# Tuning a minibinder against a bacterial thioesterase superfamily protein

The starting design was a 70-residue minibinder with two helices joined by a loop, set against a bacterial protein of the thioesterase superfamily. All structures and binding effects described here were computed, not measured.

Target sequence: MNAKTFKLNITVPPEAIDNLGHVNNVIYLQWVQDVAEAHWQHNSTDEMLQIYAWVALEHTIKYHAPAFEGEQITIETWIEKFEGVRSFRRTKIYRPADQKVLATAITNWCLLNMETRKPLRVPEGFAAYYEEVNQ

Starting binder: SELEELKAAYQKFLQAYLQELRKLRKKYGGPGVNDPKFFREFMKIRKKYSKEMKRFKRRIRKLEKAQKKQ

The two are predicted to dock like this:
């Protein structure tokens, strides 16, 4: 599957900074959550948004370099695969100014029915919304 | 360019949406809350932002197609 990427661009706000003077590791996790939410909202039809929700089951995040207040960063994400009731999402957080990778993550999401709040098998048609069209 | 300005505006719009979601999650104690009240409020936020998001997407797609044909 050739994954279609989605990006958020942010300026590191002062509230993201911990007592050591750089972005708190917990905030990277917040950004991982944020970009996934934005990506789902961006890619989904009104019907999908009414029927389905995603709940994160597991995050694995690696911290590669610090970031500082006022820096511009890009949070880039894509879905690596859908499998059963799950999606496996990758996220890369980097500073475009020097192309420095700041953090990377893999997140396992579970698809739920919004009304019953029970897991559902990912419909086969979802992949088309997340794949790049090859020429 | 008009396209780059529109993309920047869309990024700001997405941040406002995400800020509301973050506030909601704080109210209910973080991710993974299995509470029907959380999901009702979540859907209200989605609905509030859905129409304008579709408008941004249409405008960006239109400008991208126009730029590609030049």
């Amino acid at each position: 599957m050739n994954a279609k990427t989605f990006k958020l661009n942010i300026t590191v706000p002062p509230e993201a900074i911990d007592n050591l003077g750089h972005v708190n590791n917990v905030i990277y996790l917040q950004w991982v959550q944020d970009v996934a939410e934005a990506h789902w909202q961006h890619n989904s039809t009104d019907e999908m948004l009414q029927i389905y929700a995603w709940v994160a089951l597991e995050h694995t995040i690696k911290y590669h370099a610090p970031a500082f207040e006022g820096e511009q960063i890009t949070i880039e994400t894509w879905i690596e695969k859908f499998e059963g009731v799950r999606s496996f999402r990758r996220t890369k957080i980097y500073r475009p100014a020097d192309q420095k990778v700041l953090a990377t993550a893999i997140t396992n999401w579970c698809l739920l029915n919004m009304e019953t709040r029970k897991p559902l098998r990912v419909p086969e048609g979802f992949a088309a919304y997340y794949e790049e069209v090859n020429q | 360019s008009e396209l780059e300005e529109l993309k920047a505006a869309y990024q700001k719009f997405l941040q406002a949406y995400l800020q509301e979601l973050r506030k909601l999650r704080k109210k209910y104690g973080g991710p993974g809350v299995n509470d029907p009240k959380f999901f009702r409020e979540f859907m209200k936020i989605r609905k509030k932002y859905s129409k304008e998001m579709k408008r941004f997407k249409r405008r960006i797609r239109k400008l991208e197609k126009a730029q590609k044909k030049q």

The binder's first helix lay across the target's strand at K7 to N9 and its helix from Q30 to H42, with binder R22 and R25 forming salt bridges to target D34 and E37. The loop reached target R117, while the second helix covered target Q41, H42, D46, L49, Q50 and M114. A script chose the changes, always applying them to the best design so far.

## Round 1: positions 33 and 39

The binder changes were V to Y at position 33 and F to W at position 39. V33, in the loop, had no stable contact, while F39, in the second helix, rested on target M114 and R117.

Once both were made, the predicted interaction was strengthened, and they were carried forward. Y33 reached target V55, and W39 added target A53, V55 and L112, although binder N34 lost its hydrogen bond to R117. The larger rings probably covered this greasy patch better, but their contributions could not be separated.

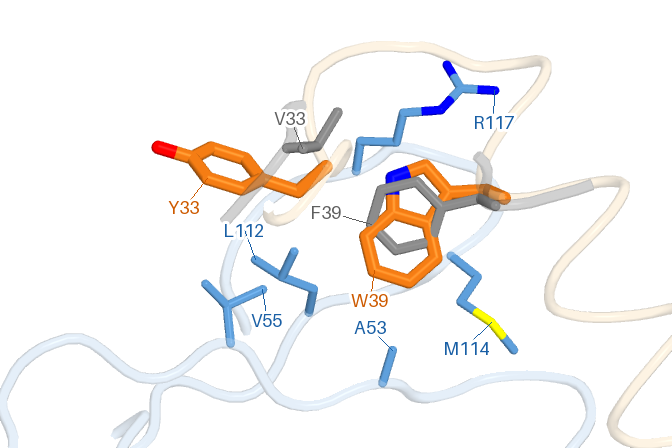
F to W at 39 and V to Y at 33, with old side chains gray, new ones orange, and target A53, V55, L112, M114 and R117 blue. Each close-up shows one of several predicted models, with close polar atoms joined by dashes; the text goes by what most predictions agree on, which may be fewer bonds.

## Round 2: position 17

Next came Y to F at position 17, in the first helix. The tyrosine had packed against target Q41 and hydrogen-bonded to it.

Given this change, the variant was expected to outbind the best design so far, and it took over. F17 kept the packing without the hydrogen bond. Perhaps that bond had not repaid the cost of stripping water from the hydroxyl.

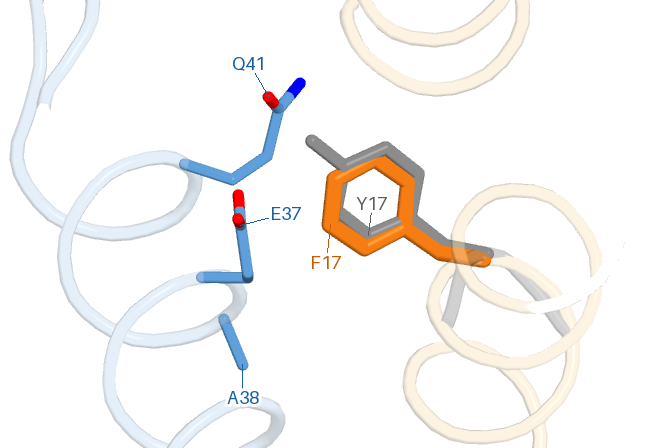
Y to F at 17, beside target E37, A38 and Q41.

## Round 3: positions 17, 22, 46 and 47

This round combined F to L at position 17, R to L at 22, R to Y at 46 and K to I at 47. F17 had touched target Q41, and R22 target Q30 and D34. R46, in the second helix, had packed on target Q41 and L49 and hydrogen-bonded to the backbone of L49 and Y52. K47 had no regular partner.

In our computational screen, the set weakened binding severely and was dropped. The binder could not be placed reliably, so losing the arginines' polar contacts was only a plausible cause.

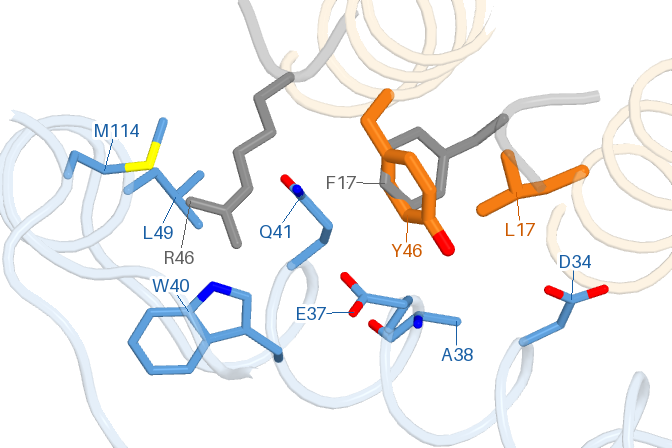
R to Y at 46 and F to L at 17, near target E37, Q41 and L49.

## Round 4: positions 17, 33, 46 and 57

The changes were F to M at position 17, Y to F at 33, R to D at 46 and K to R at 57. Y33 had rested on target V55 and K57 on target H42, while F17 and R46 shared target Q41.

This combination came out far worse in predicted binding and was discarded. M17 and R57 preserved their contacts, but F33 slipped off V55, and binder D46 only grazed Q41 and L49. Aspartate is short and cannot donate arginine's hydrogen bonds, making it a likely contributor.

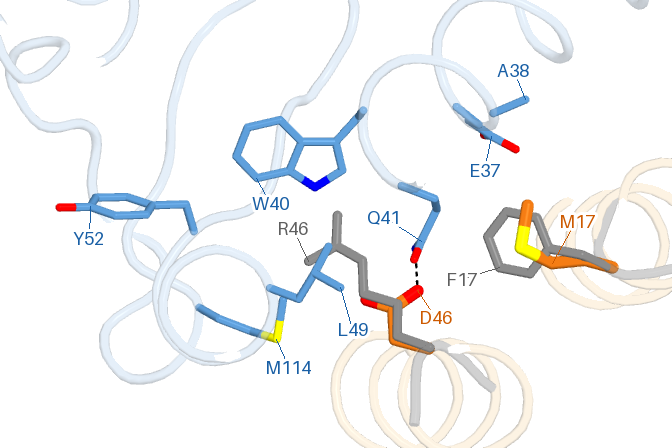
R to D at 46 and F to M at 17, near target Q41, L49 and Y52.

## Round 5: positions 18, 25, 42 and 54

Here the changes were L to K at position 18, R to H at 25, F to L at 42 and K to Y at 54. L18 had packed on target L8, D34 and A38, and F42 on target M114. R25 and K54 had formed salt bridges with target E37 and D46.

Once these were made, the modelled interaction was badly undermined, and none was kept. No trustworthy pose emerged. Disrupting two salt bridges while putting a charge into a packed site may have been too much.

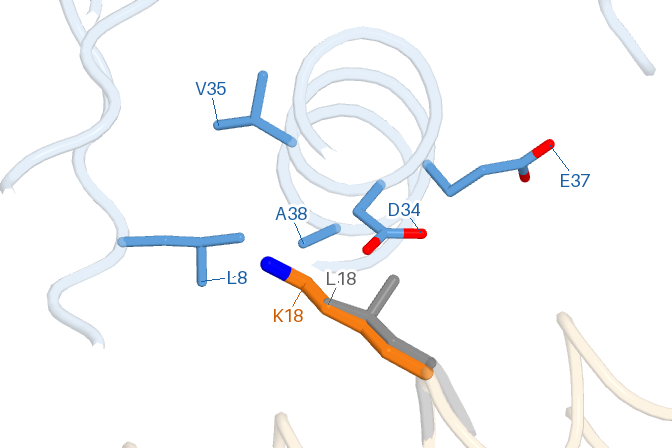
L to K at 18, with the variant laid onto the earlier design's pose, near target L8, D34 and A38.

## Round 6: position 34

The single change was N to D at position 34 of the binder's loop, which by now only brushed target R117.

Given this swap, the variant was expected to roughly equal the best design so far, which stayed in place. The aspartate also just brushed R117, apparently too loosely to gain from the opposite charge.

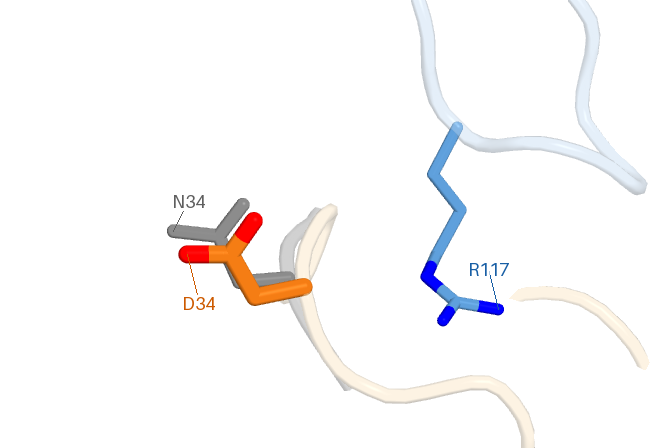
N to D at binder position 34, beside target R117.

## Round 7: positions 39, 46, 50 and 53

The second helix received W to Y at position 39, R to K at 46, S to L at 50 and M to S at 53. W39 had covered the patch around target M114, and R46 had held the target backbone. S50 had hydrogen-bonded to target D46, and M53 had leaned on target Q41.

The computation predicted much weaker binding, so the set was dropped. With no dependable pose, I could only suspect the combined loss of packing and hydrogen bonds.

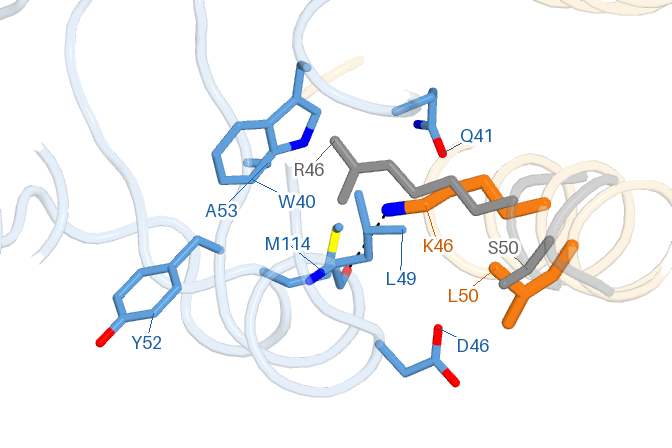
R to K at 46 and S to L at 50, near target D46, L49 and Y52.

## Round 8: positions 22 and 46

This round paired R to F at position 22 with R to E at position 46. R22 had paired with target D34, and R46 had bonded to the backbone of target L49 and Y52.

Together they worsened predicted binding sharply and were not kept. The binder's placement was uncertain, but neither replacement could supply arginine's positive charge or side-chain hydrogen-bond donors.

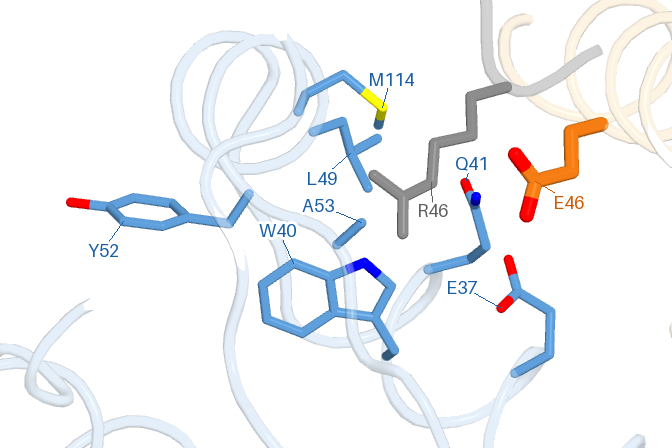
R to E at 46, near target Q41, L49 and Y52.

## Round 9: position 11

The change was Q to N at position 11, in the first helix. Q11 had packed on target L8 and N9 and hydrogen-bonded to the backbone of K7 and N9.

Once it was made, the predicted interaction was essentially preserved, and the best design so far stood. The shorter amide retained only its packing and backbone bond with target N9, suggesting that the other contacts were dispensable.

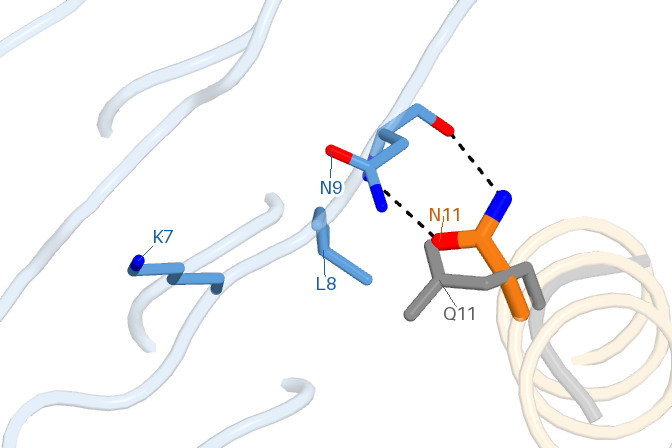
Q to N at 11, beside target K7, L8 and N9.

## Round 10: positions 22, 36, 50 and 53

The changes were R to N at position 22, P to Q at 36, S to N at 50 and M to H at 53. In that order, the old residues had contacted target Q30 and D34, R117, D46, and Q41.

Given all four, the variant was expected to fall far short in binding and was set aside. N22 replaced the salt bridge with hydrogen bonds, and Q36 hardly reached R117. N50 and H53 kept their partners. Binder R46 lost a backbone hydrogen bond with Q41, though the first helix gained contacts. The missing charge at 22 may have mattered, but these mixed shifts did not fully explain the drop.

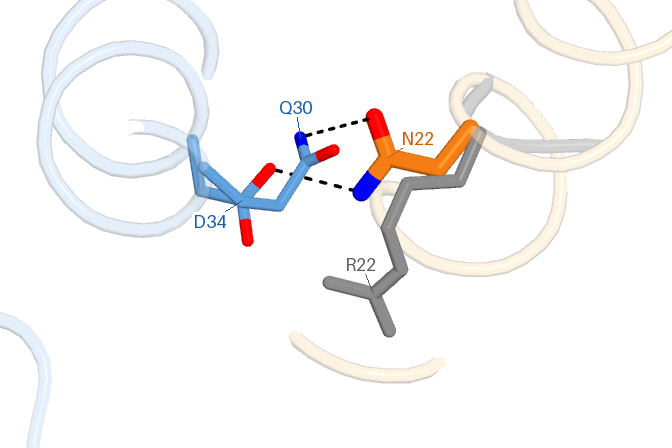
R to N at 22, beside target Q30 and D34.

## Round 11: positions 11, 33, 46 and 50

This set was Q to N at position 11, Y to F at 33, R to K at 46 and S to A at 50. The old residues had engaged, respectively, the target's K7 to N9 strand, V55, the stretch around L49, and D46.

Our screen predicted weaker binding, and the set was dropped. N11 behaved as before, and F33 stayed on V55. K46 packed but made no hydrogen bonds, and A50 let go of target D46. Those lost bonds were the likeliest cause, hinting that positive charge alone was insufficient at 46.

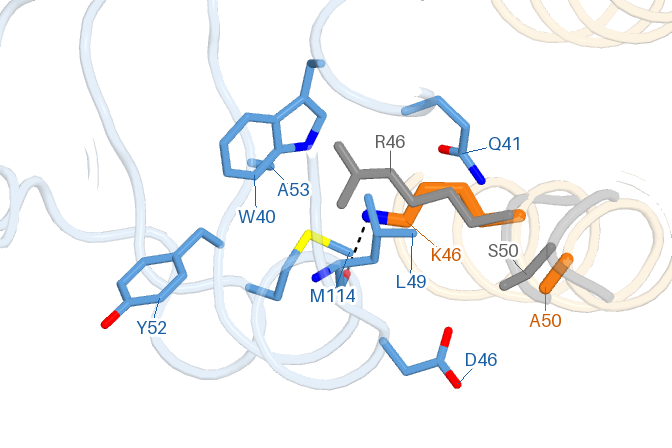
R to K at 46 and S to A at 50, near target D46, L49 and Y52.

## Round 12: position 46

R to E at position 46 was now tried alone, replacing the arginine that bonded to the backbone of target L49 and Y52.

This change worsened predicted binding and was not retained. E46 still contacted Q41 and L49 but lost both of those bonds, probably because glutamate cannot donate to backbone carbonyls. Binder F42 also left target M114. The decline was milder than in round 8, implying that R to F at 22 had added to the loss there.

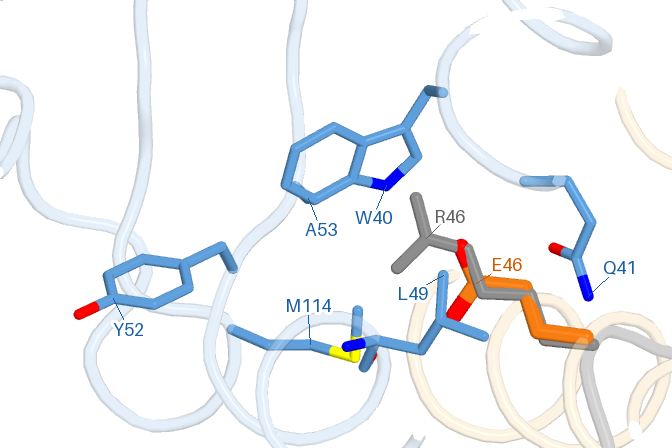
R to E at 46, shown with target Q41, L49, Y52 and M114.

## Round 13: position 53

The change was M to V at position 53, where methionine had packed on target Q41.

Once it was made, modelled binding held about level, so the best design so far remained. V53 only skimmed target Q41 and H42, suggesting that methionine's packing had been worth little.

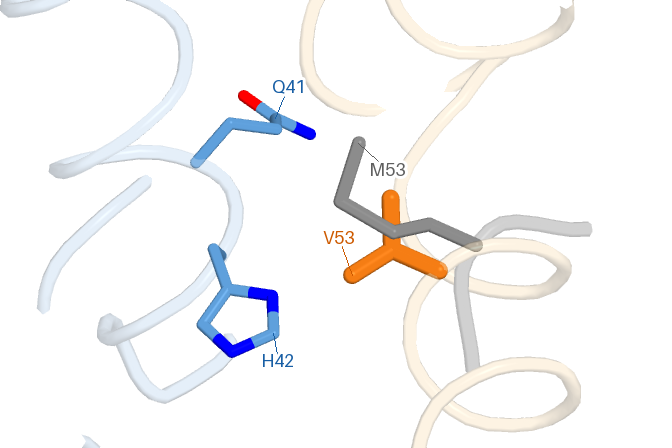
M to V at 53, beside target Q41 and H42.

## Round 14: positions 25 and 57

The changes were R to N at position 25 and K to N at position 57. R25 had paired with target E37, while K57 had packed on target H42 and bonded to its backbone.

Given this pair, the variant was expected to bind less well and was passed over. N25 had no lasting contact, and N57 made only a hydrogen bond to H42. A new bond from binder K54 to the backbone of target S44 apparently could not offset the lost salt bridge and packing.

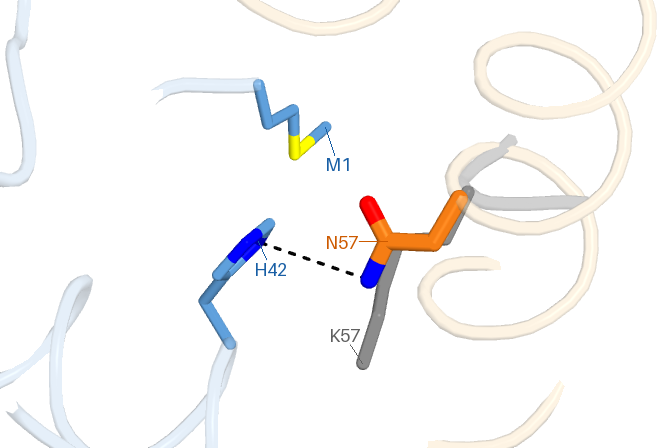
K to N at 57, with target M1 and H42.

## Round 15: positions 15 and 36

This round brought Q to I at position 15 and P to L at position 36. Q15 had lightly touched target L8, N9 and I10, and P36 had packed on target R117.

The computed effect was weaker binding, so neither was kept. Both new side chains made only glancing contact, and binder L18 lost target L8. The added hydrophobic bulk seemed to find nowhere to settle.

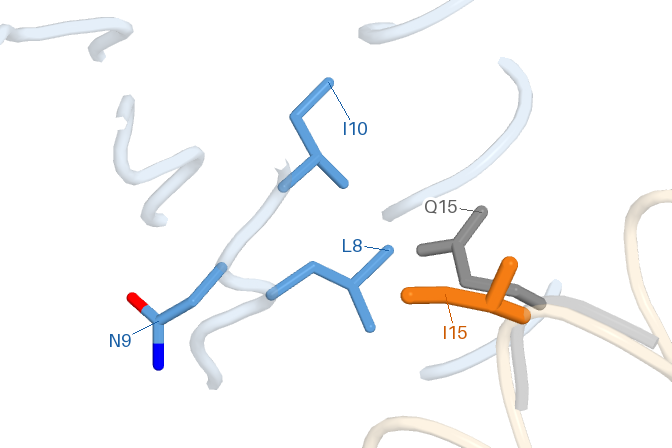
Q to I at 15, beside target L8, N9 and I10.

## Round 16: positions 11, 13, 18 and 53

The changes were Q to N at position 11, F to Y at 13, L to V at 18 and M to V at 53. Q11 had held the target strand, and F13 had no consistent contact. L18 had packed on target L8, D34 and A38, and M53 on target Q41.

This combination improved predicted binding, and all four were carried forward. N11 and V53 behaved as they had alone, and Y13 stayed off the target. V18 kept D34 and A38 but released L8. Meanwhile, binder L14 gained target F6, and Q15 packed on target I10 and bonded to the backbone of N9. The smaller residues may have let the helix settle against the strand, though no single change could be credited.

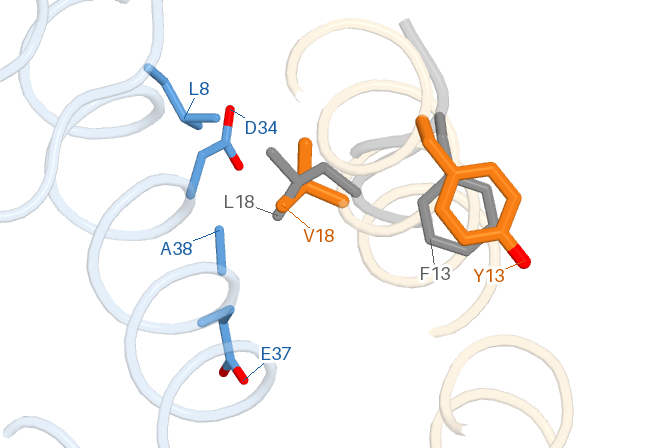
L to V at 18 and F to Y at 13, near target L8, D34, E37 and A38.

## The best design and what this target wants

The round 16 design was the best overall, combining changes from rounds 1, 2 and 16. It had a confidently modelled interface and was predicted to bind far better than the start.

Final binder: SELEELKAAYNKYLQAFVQELRKLRKKYGGPGYNDPKFWREFMKIRKKYSKEVKRFKRRIRKLEKAQKKQ

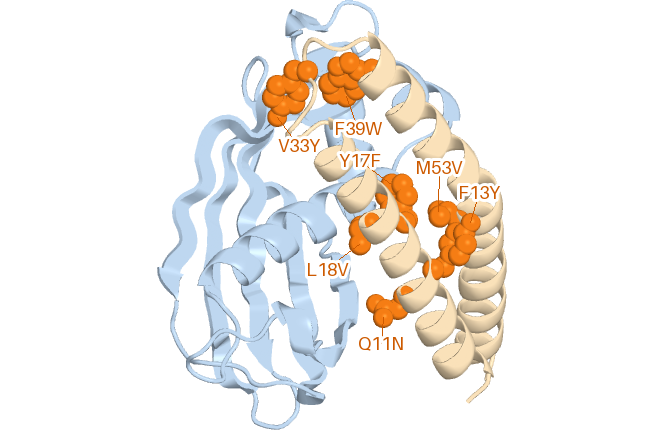
The final complex, with the target pale blue, the binder pale orange, and side chains that differ from the start as orange spheres.

The predictions favored large aromatics, Y33 and W39, over the target patch formed by A53, V55, L112, M114 and R117. They preferred phenylalanine to tyrosine at binder position 17, against target E37, A38 and Q41, and accommodated a compact valine at 18. Positions 11 and 53 tolerated shorter side chains.

They also favored arginine at binder position 46, bonding to the backbone of target L49 and Y52, and every variant replacing it fared worse. Binder R22, R25 and K54 complemented target D34, E37 and D46, with S50 also bonding to D46 and K57 holding H42. Apart from position 46, the support for these polar residues came from combined changes. On these predictions, the things to avoid were an acid at 46, removing those salt bridges, and trading polar contacts for hydrophobic bulk.